Editing a minibinder against Spiroplasma NusB

The target is the transcription antitermination protein NusB from an unclassified Spiroplasma, or possibly one domain of it. The site is a mostly helical surface mixing aromatic and aliphatic side chains with polar and charged ones. Structures and outcomes here are all computed, and no experiment backs them.

Target sequence: MKNRRETRDKFIQIIYRFFLLSKTQIESIQEVLDGFQVSLDENESKILISLIENIYSYIEKIKPKLDLKWSWERISPIHKSILICGVHEIIEIKNIKAVVIDASLDLSRVYAPSIDPKFLNPILDSF

Starting binder, 65 residues: QPTLAELEKRELDIMHQDFMKGLRIRQLEAQGPTGARLRAIKKLNKEIKVLMKQAAKVDAAIAAQ

Folding the sequences together gives this model.
């Protein structure tokens, strides 16, 4: 049985690479199609490809939600990935906001333990 | 004395190491518990604690700029 935690881990990895390595949308979609480093079923692949196709729209939705202290450029690649995936879950998948926020904080504790994830909460809560 | 650019590069390197170790922990957990895998996870968590201390020093150095 596929588990939502595992799906989030896979999505996070692909979107993290997009920001870390400054990939184009086409390059990242090709990684999904090639099964590079992550194994996605057909439905997961379609969802992630759609996310990547709209990634700049998600960035533009997040920017006005940032605290005056933050700019998009100062957010680490892993937190950019967590925010993008989280916003997509809230507004497109329509998952319960509280569940998405808890999952996003957990992902940050696993993948970015050196950074306080507290700033993620108000951003995601604003959607 | 490191430059702001050097500090920011080190910060990104620490964050990438955090990610790779977190991913490895998740992979080991998915394989199920053995003595060896639990020891490997414990070692990775210890290494992450060291990275957290290094990140705090880099943050302090950036703030002092």
């Amino acid at each position: 049985m596929k588990n939502r935690r595992e799906t989030r881990d896979k999505f996070i990895q692909i979107i993290y690479r997009f920001f870390l390595l400054s990939k184009t949308q086409i390059e990242s979609i090709q990684e999904v199609l090639d099964g590079f480093q992550v194994s996605l079923d057909e439905n997961e692949s379609k969802i992630l490809i759609s996310l990547i196709e709209n990634i700049y729209s998600y960035i533009e939705k997040i920017k006005p939600k940032l605290d005056l202290k933050w700019s998009w450029e100062r957010i680490s690649p892993i937190h950019k990935s967590i925010l993008i995936c989280g916003v997509h879950e809230i507004i497109e998948i329509k998952n319960i906001k509280a569940v998405v926020i808890d999952a996003s904080l957990d992902l940050s504790r696993v993948y970015a333990p050196s950074i306080d994830p507290k700033f993620l909460n108000p951003i995601l809560d604003s959607f | 004395q490191p430059t702001l650019a050097e500090l920011e590069k080190r910060e990104l390197d620490i964050m990438h190491q955090d990610f790779m170790k977190g991913l490895r922990i998740r992979q080991l957990e998915a394989q199920g518990p053995t003595g060896a895998r639990l020891r490997a996870i414990k070692k990775l968590n210890k290494e992450i604690k060291v990275l957290m201390k290094q990140a705090a020093k880099v943050d302090a150095a950036i703030a002092a700029q």

The binder's first helix supplies most of the starting contacts, with Phe19 lying among target Gln13, Tyr16, Ile78 and Tyr111, while its second helix reaches target Pro113 and Ser114. Each candidate is made by editing the best binder so far, the template, and is compared with it.

The first candidate has Leu12Lys and His16Tyr: a much worse predicted binder. In the template, Leu12 rests against target Pro77, and His16 hydrogen-bonds to target Tyr16 and lies beside target Leu20. The candidate cannot be placed reliably on the target, so there are no new contacts to read, and either edit could be responsible.

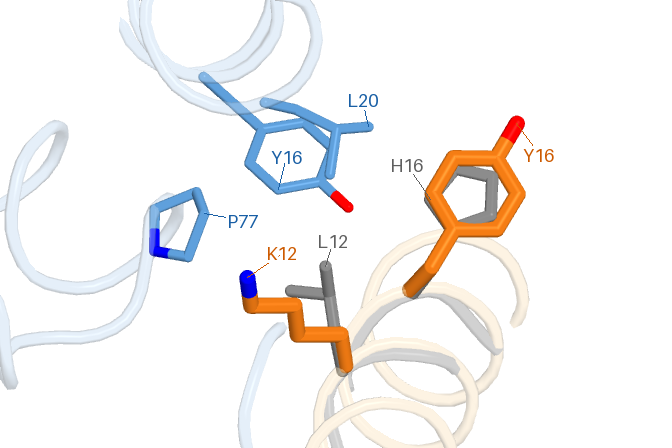
Leu12Lys and His16Tyr overlaid on the template's pose near target Tyr16, Leu20 and Pro77, with old side chains gray, new ones orange and target residues blue. In every panel, a dashed line is a polar contact in that particular model; a bond that most other predictions lack is treated as absent in the text.

The variant with Leu23Tyr and Met52Leu looks, in the model, like a far worse binder than the template. Leu23, on the first helix, fits against target Gln13 and Tyr111; Met52, on the second, covers target Pro113 and Ser114. A bulkier ring and a shorter, branched chain could each spoil a fit, but no dependable complex emerges to show which.

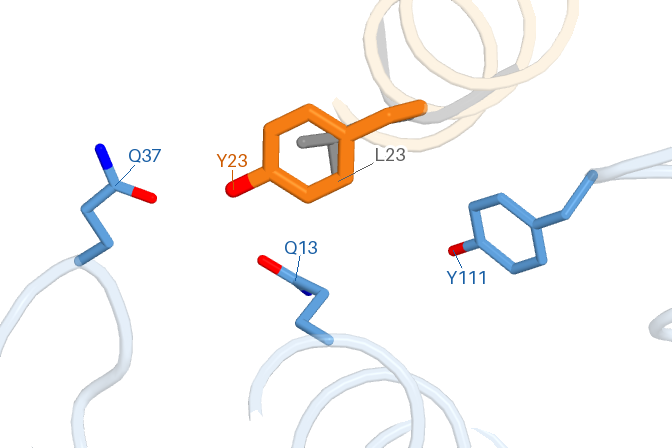
Leu23Tyr overlaid on the template's pose, with target Gln13, Gln37 and Tyr111.

Upon Leu12Gln, the complex is predicted to form more readily. The leucine's contact with target Pro77 disappears, and the glutamine finds no lasting partner. A polar amide may suit a partly exposed position better, though the contacts do not explain the gain. This candidate becomes the template.

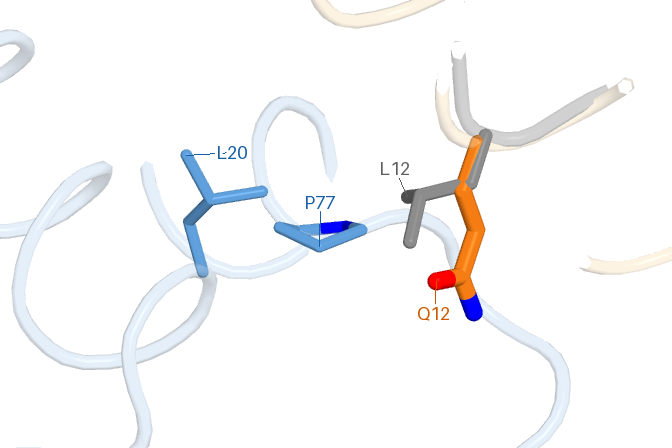
Leu12Gln with target Leu20 and Pro77.

After His16Tyr alone, the binder is expected to hold the target far more loosely than the template does. The histidine was hydrogen-bonded to target Tyr16 and nestled against it; with tyrosine, the binder's placement becomes uncertain. In this background, the larger ring apparently cannot take over the histidine's role.

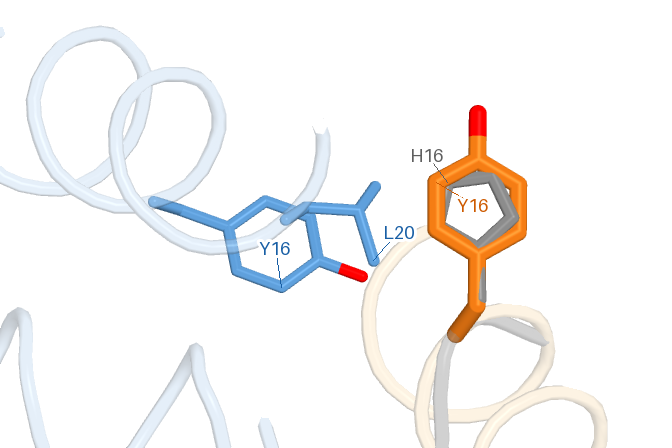
His16Tyr overlaid on the template's pose, beside target Tyr16 and Leu20.

Predicted binding after Met15Phe and Asp18Val is much weaker. Met15 leans on target Ile115, while Asp18 sits against target Pro113 and hydrogen-bonds to the side chain and backbone of target Ser114. Valine cannot make those bonds, and phenylalanine is stiffer and bulkier than methionine. Either might account for the lack of a credible complex.

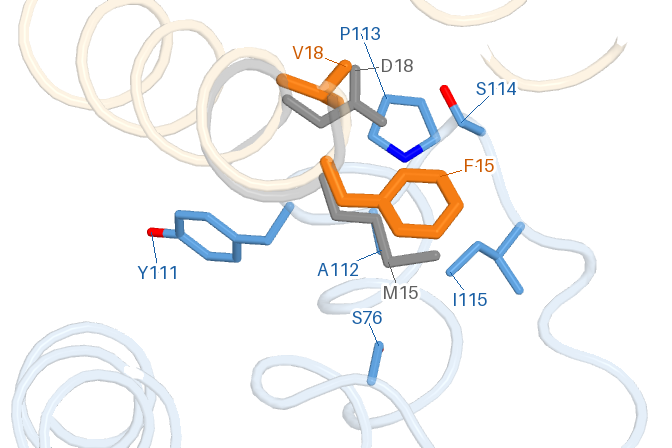
Met15Phe and Asp18Val overlaid on the template's pose, near target Ser76, Pro113, Ser114 and Ile115.

Swap in His16Val and Ala55Asn and the binder ends up much weaker in the prediction, with no settled position. Valine gives up the histidine's ring and its hydrogen bond to target Tyr16. Ala55, on the second helix, only grazes target Ser114, so I suspect position 16, although the edits are not separated.

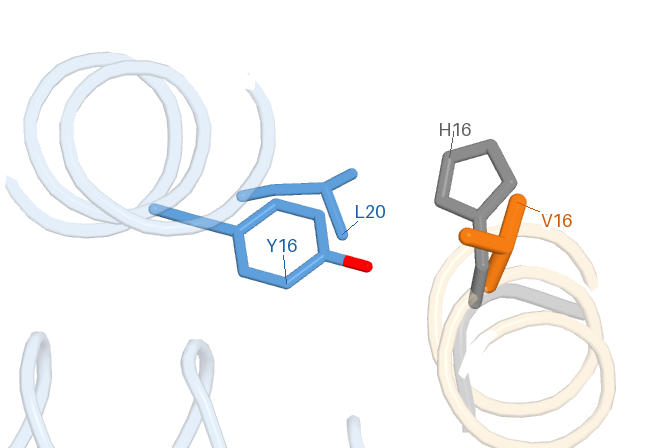
His16Val beside target Tyr16 and Leu20.

Leu23Phe with Glu29Asp: a far worse binder, as modelled, and one with no clear docking arrangement. Glu29 merely brushes target Arg5, and aspartate keeps its charge. Leu23 is more firmly engaged, with target Gln13 and Tyr111. Both aromatic replacements there have now fared badly, suggesting limited room, but each came with another edit.

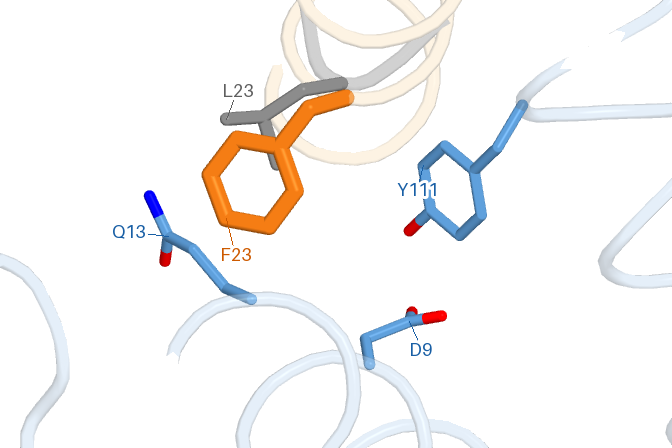
Leu23Phe with target Asp9, Gln13 and Tyr111.

The Ile14Asp and Ile48Val variant looks like a much worse predicted binder than the template. Ile14, on the first helix, has only a glancing contact with target Ser114, and Ile48, on the second, presses against target Pro113. Valine trims that hydrophobic contact, and aspartate is a poor helix former. Without a trustworthy complex, both explanations remain guesses.

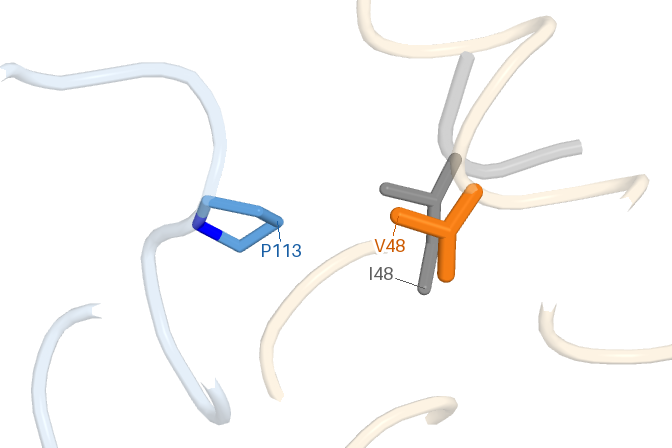
Ile48Val next to target Pro113.

Upon Ile14Ala and Met52Lys, the modelled complex forms far less readily and has no well-defined geometry. Alanine shrinks a side chain at the fringe of target Ser114, while lysine puts a charge where methionine covered target Pro113 and Ser114. That patch may prefer a nonpolar neighbour, or the binder's own fold may suffer.

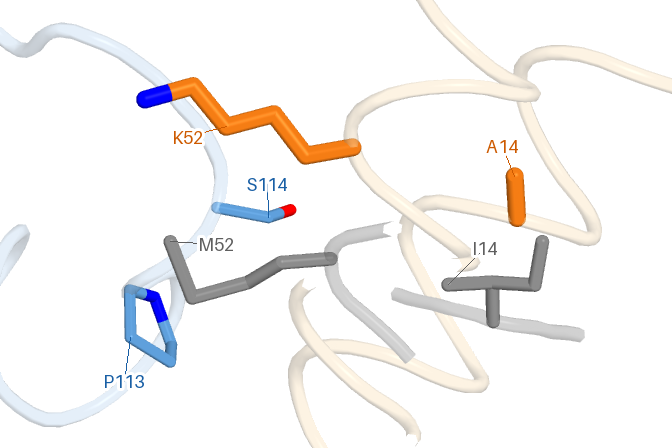
Ile14Ala and Met52Lys near target Pro113 and Ser114.

After Asp18Phe and Gly22Glu, the predicted grip on the target is much looser than the template's. Phenylalanine cannot reproduce the hydrogen bonds from Asp18 to target Ser114, and glutamate adds an acid where Gly22 just skims target Val110 and Tyr111. The binding mode is left unresolved, as is each edit's share of the loss.

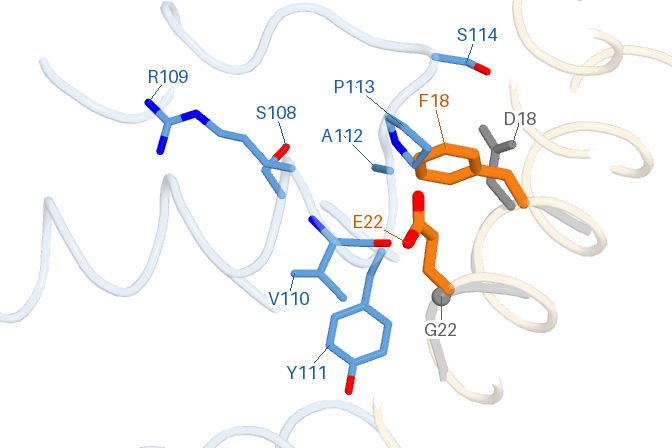
Asp18Phe and Gly22Glu overlaid on the template's pose, along target Val110, Tyr111, Pro113 and Ser114.

Computed binding after Asp59Arg is much weaker. Asp59, on the second helix, has no persistent contact with the target, yet reversing its charge leaves no convincing complex. The contacts offer no explanation; an electrostatic effect or a disturbance within the binder is possible.

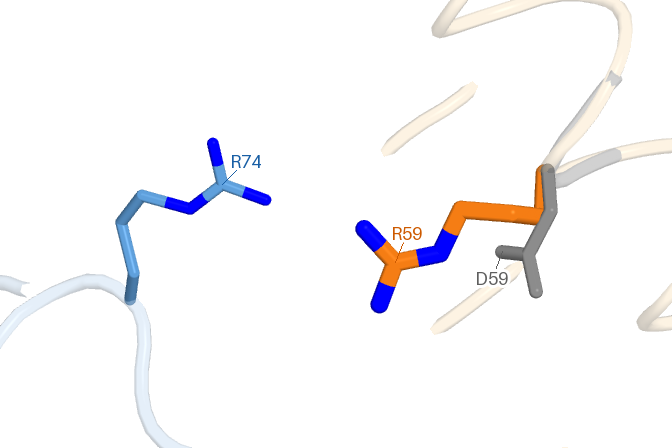
Asp59Arg overlaid on the template's pose, with target Arg74.

Swap in Gly22Gln and the binder is predicted to end up much weaker. Glycine sits lightly against target Val110 and Tyr111, and with glutamine the binder has no reliable placement. Presumably this neutral amide finds too little there to repay the space it takes.

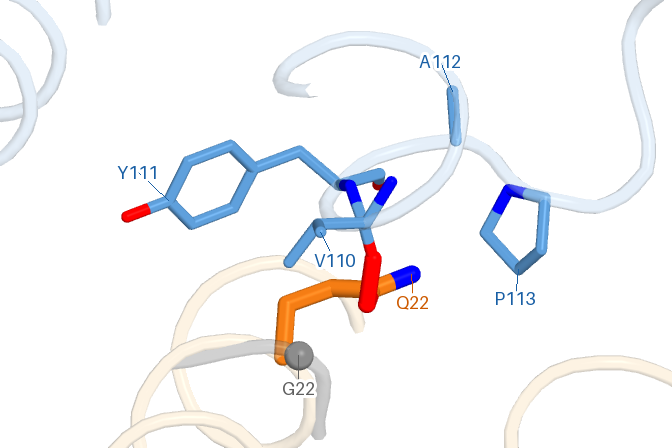
Gly22Gln near target Val110, Tyr111, Ala112 and Pro113.

Lys9Gln: essentially no change in predicted binding. Neither the lysine nor the glutamine, early in the first helix, keeps up any contact with the target, and both suit a helix surface. The template retains Lys9.

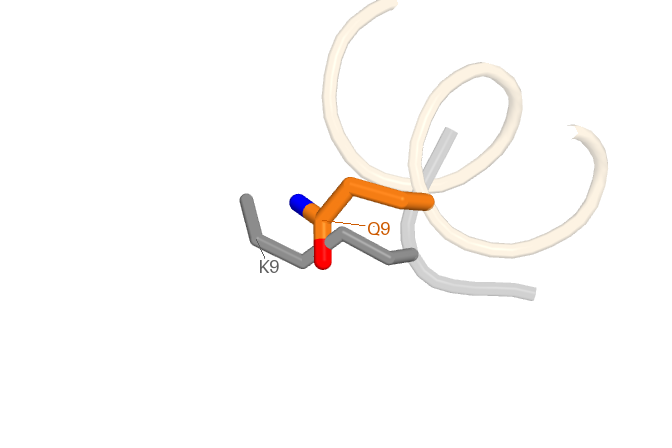
Lys9Gln, with no target residue close enough to draw.

The Gly22Lys and Arg26Leu variant looks far worse than the template in the calculation, which cannot position it with confidence. Arg26 forms a salt bridge with target Asp9 and lies along target Val110 and Arg5, despite the latter's like charge. Leucine forfeits that bridge, a plausible cost, but lysine also replaces the tiny glycine beside target Val110 and Tyr111.

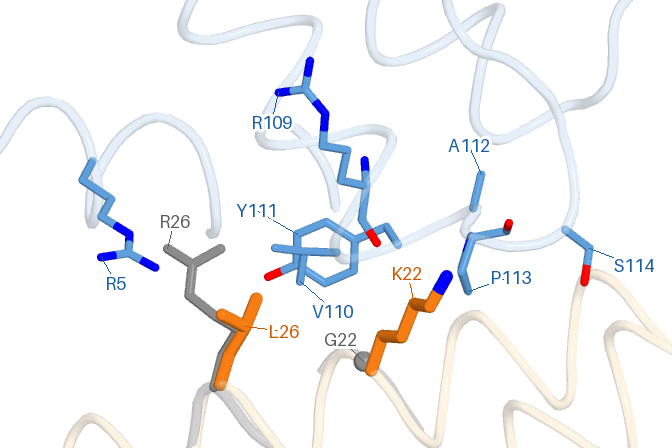
Gly22Lys and Arg26Leu overlaid on the template's pose, with target Arg5, Val110, Tyr111 and Pro113.

Upon His16Phe and Leu23Ile, the complex is expected to form much less readily, and its arrangement is uncertain. Phenylalanine keeps a ring but cannot hydrogen-bond to target Tyr16. Isoleucine moves the branch point closer to the backbone, which may alter the fit against target Gln13 and Tyr111. Either change could be the cause.

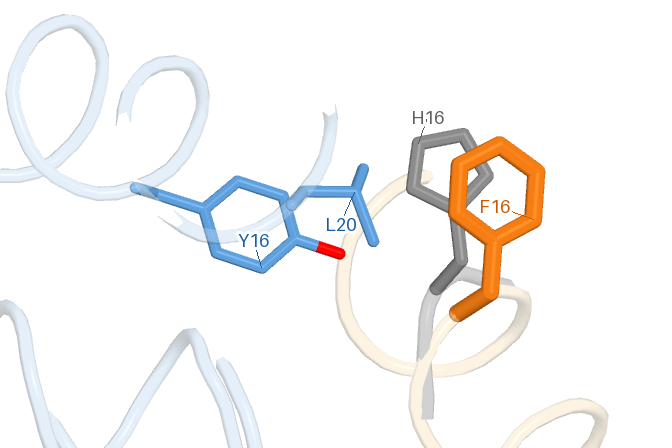
His16Phe beside target Tyr16 and Leu20.

After Ile14Lys and Arg26Tyr, the modelled binder holds on far more loosely than the template, without a definite position. Ile14 hardly reaches target Ser114, whereas tyrosine at 26 removes the charge paired with target Asp9. This agrees with the leucine result in suggesting a need for arginine, though neither replacement stands alone.

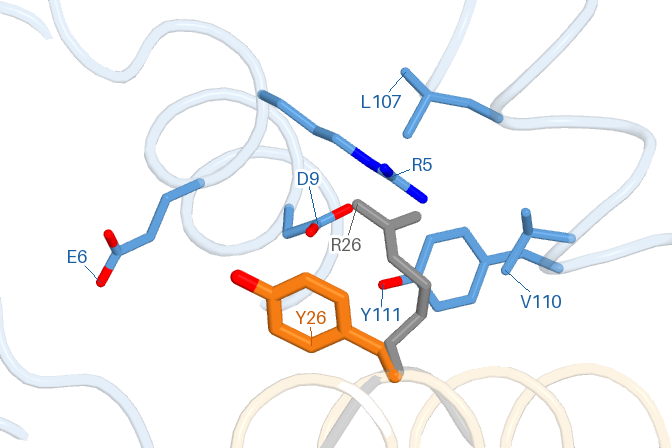
Arg26Tyr overlaid on the template's pose, among target Arg5, Asp9, Val110 and Tyr111.

Predicted binding after Met15Asp and His16Tyr is stronger. Where methionine leaned on target Ile115, aspartate only brushes it and target Ser76. The binder's new Tyr16 gives up the histidine's hydrogen bond to target Tyr16 and settles against target Leu20. His16Tyr alone was far worse on this same template, so Asp15 makes the difference in the tyrosine's presence. Perhaps the shorter side chain lets the helix adjust around the larger ring. Both edits pass into the new template.

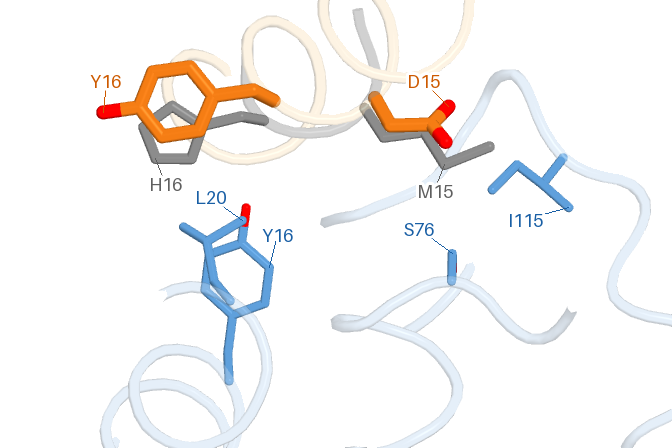
Met15Asp and His16Tyr with target Tyr16, Leu20, Ser76 and Ile115.

Swap in Gly22Arg and Leu38Lys and the binder comes out stronger in the prediction. Where glycine made only slight contact, arginine lies along target Val110, Tyr111 and Pro113 and hydrogen-bonds to the Val110 backbone. Position 38, on the second helix, stays clear of the target. The binder also shifts: its Gln12 reaches target Leu21, its Tyr16 meets target Tyr16 and hydrogen-bonds to target Gln13, and its Asp18 lets go of target Pro113 and Ser114. Arginine is the likelier contributor, but it is not tested alone, and the other replacements at 22 were made on an earlier template. Both edits are kept.

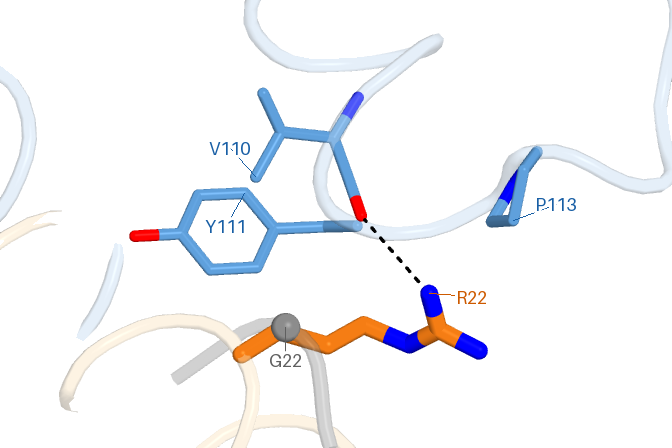
Gly22Arg against target Val110, Tyr111 and Pro113.

That candidate is the best overall, carrying Leu12Gln, Met15Asp, His16Tyr, Gly22Arg and Leu38Lys. Its interface is modelled with confidence, and it is predicted to bind far better than the starting design.

Final binder: QPTLAELEKREQDIDYQDFMKRLRIRQLEAQGPTGARKRAIKKLNKEIKVLMKQAAKVDAAIAAQ

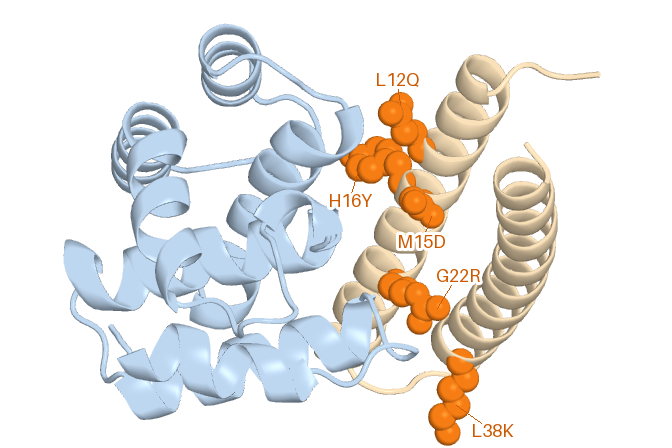
The final complex, with the target pale blue, the binder pale orange and side chains that differ from the start as orange spheres.

The predictions favor an interface carried by one face of the binder's first helix. At its centre is Phe19, never edited, whose ring sits among target Ile12, Gln13, Tyr16, Ile78 and Tyr111. Toward one end, the favored side chains can both pack and hydrogen-bond. Binder Gln12 bonds to the backbone of target Leu20 and touches Leu21, while binder Tyr16, accompanied by a short aspartate at 15, bonds to target Gln13 and Gln37 and rests against target Tyr16, Arg17 and Leu20.

Toward the other end, the models favor leucine at 23, against target Asp9 and Tyr111, flanked by arginines. Binder Arg22 covers target Val110, Tyr111 and Pro113 and bonds to the Val110 backbone, and binder Arg26 forms salt bridges with target Asp9 and Asp106.

The predictions disfavor tyrosine at 16 with methionine still at 15, glutamine at 22 and arginine at 59, at least in the backgrounds tried. Paired edits also caution, less firmly, against uncharged residues at 26, aromatic or beta-branched ones at 23, and hydrophobic ones at 16 that cannot hydrogen-bond. Since a side chain's value here can depend on its neighbour, adjacent positions are best considered together.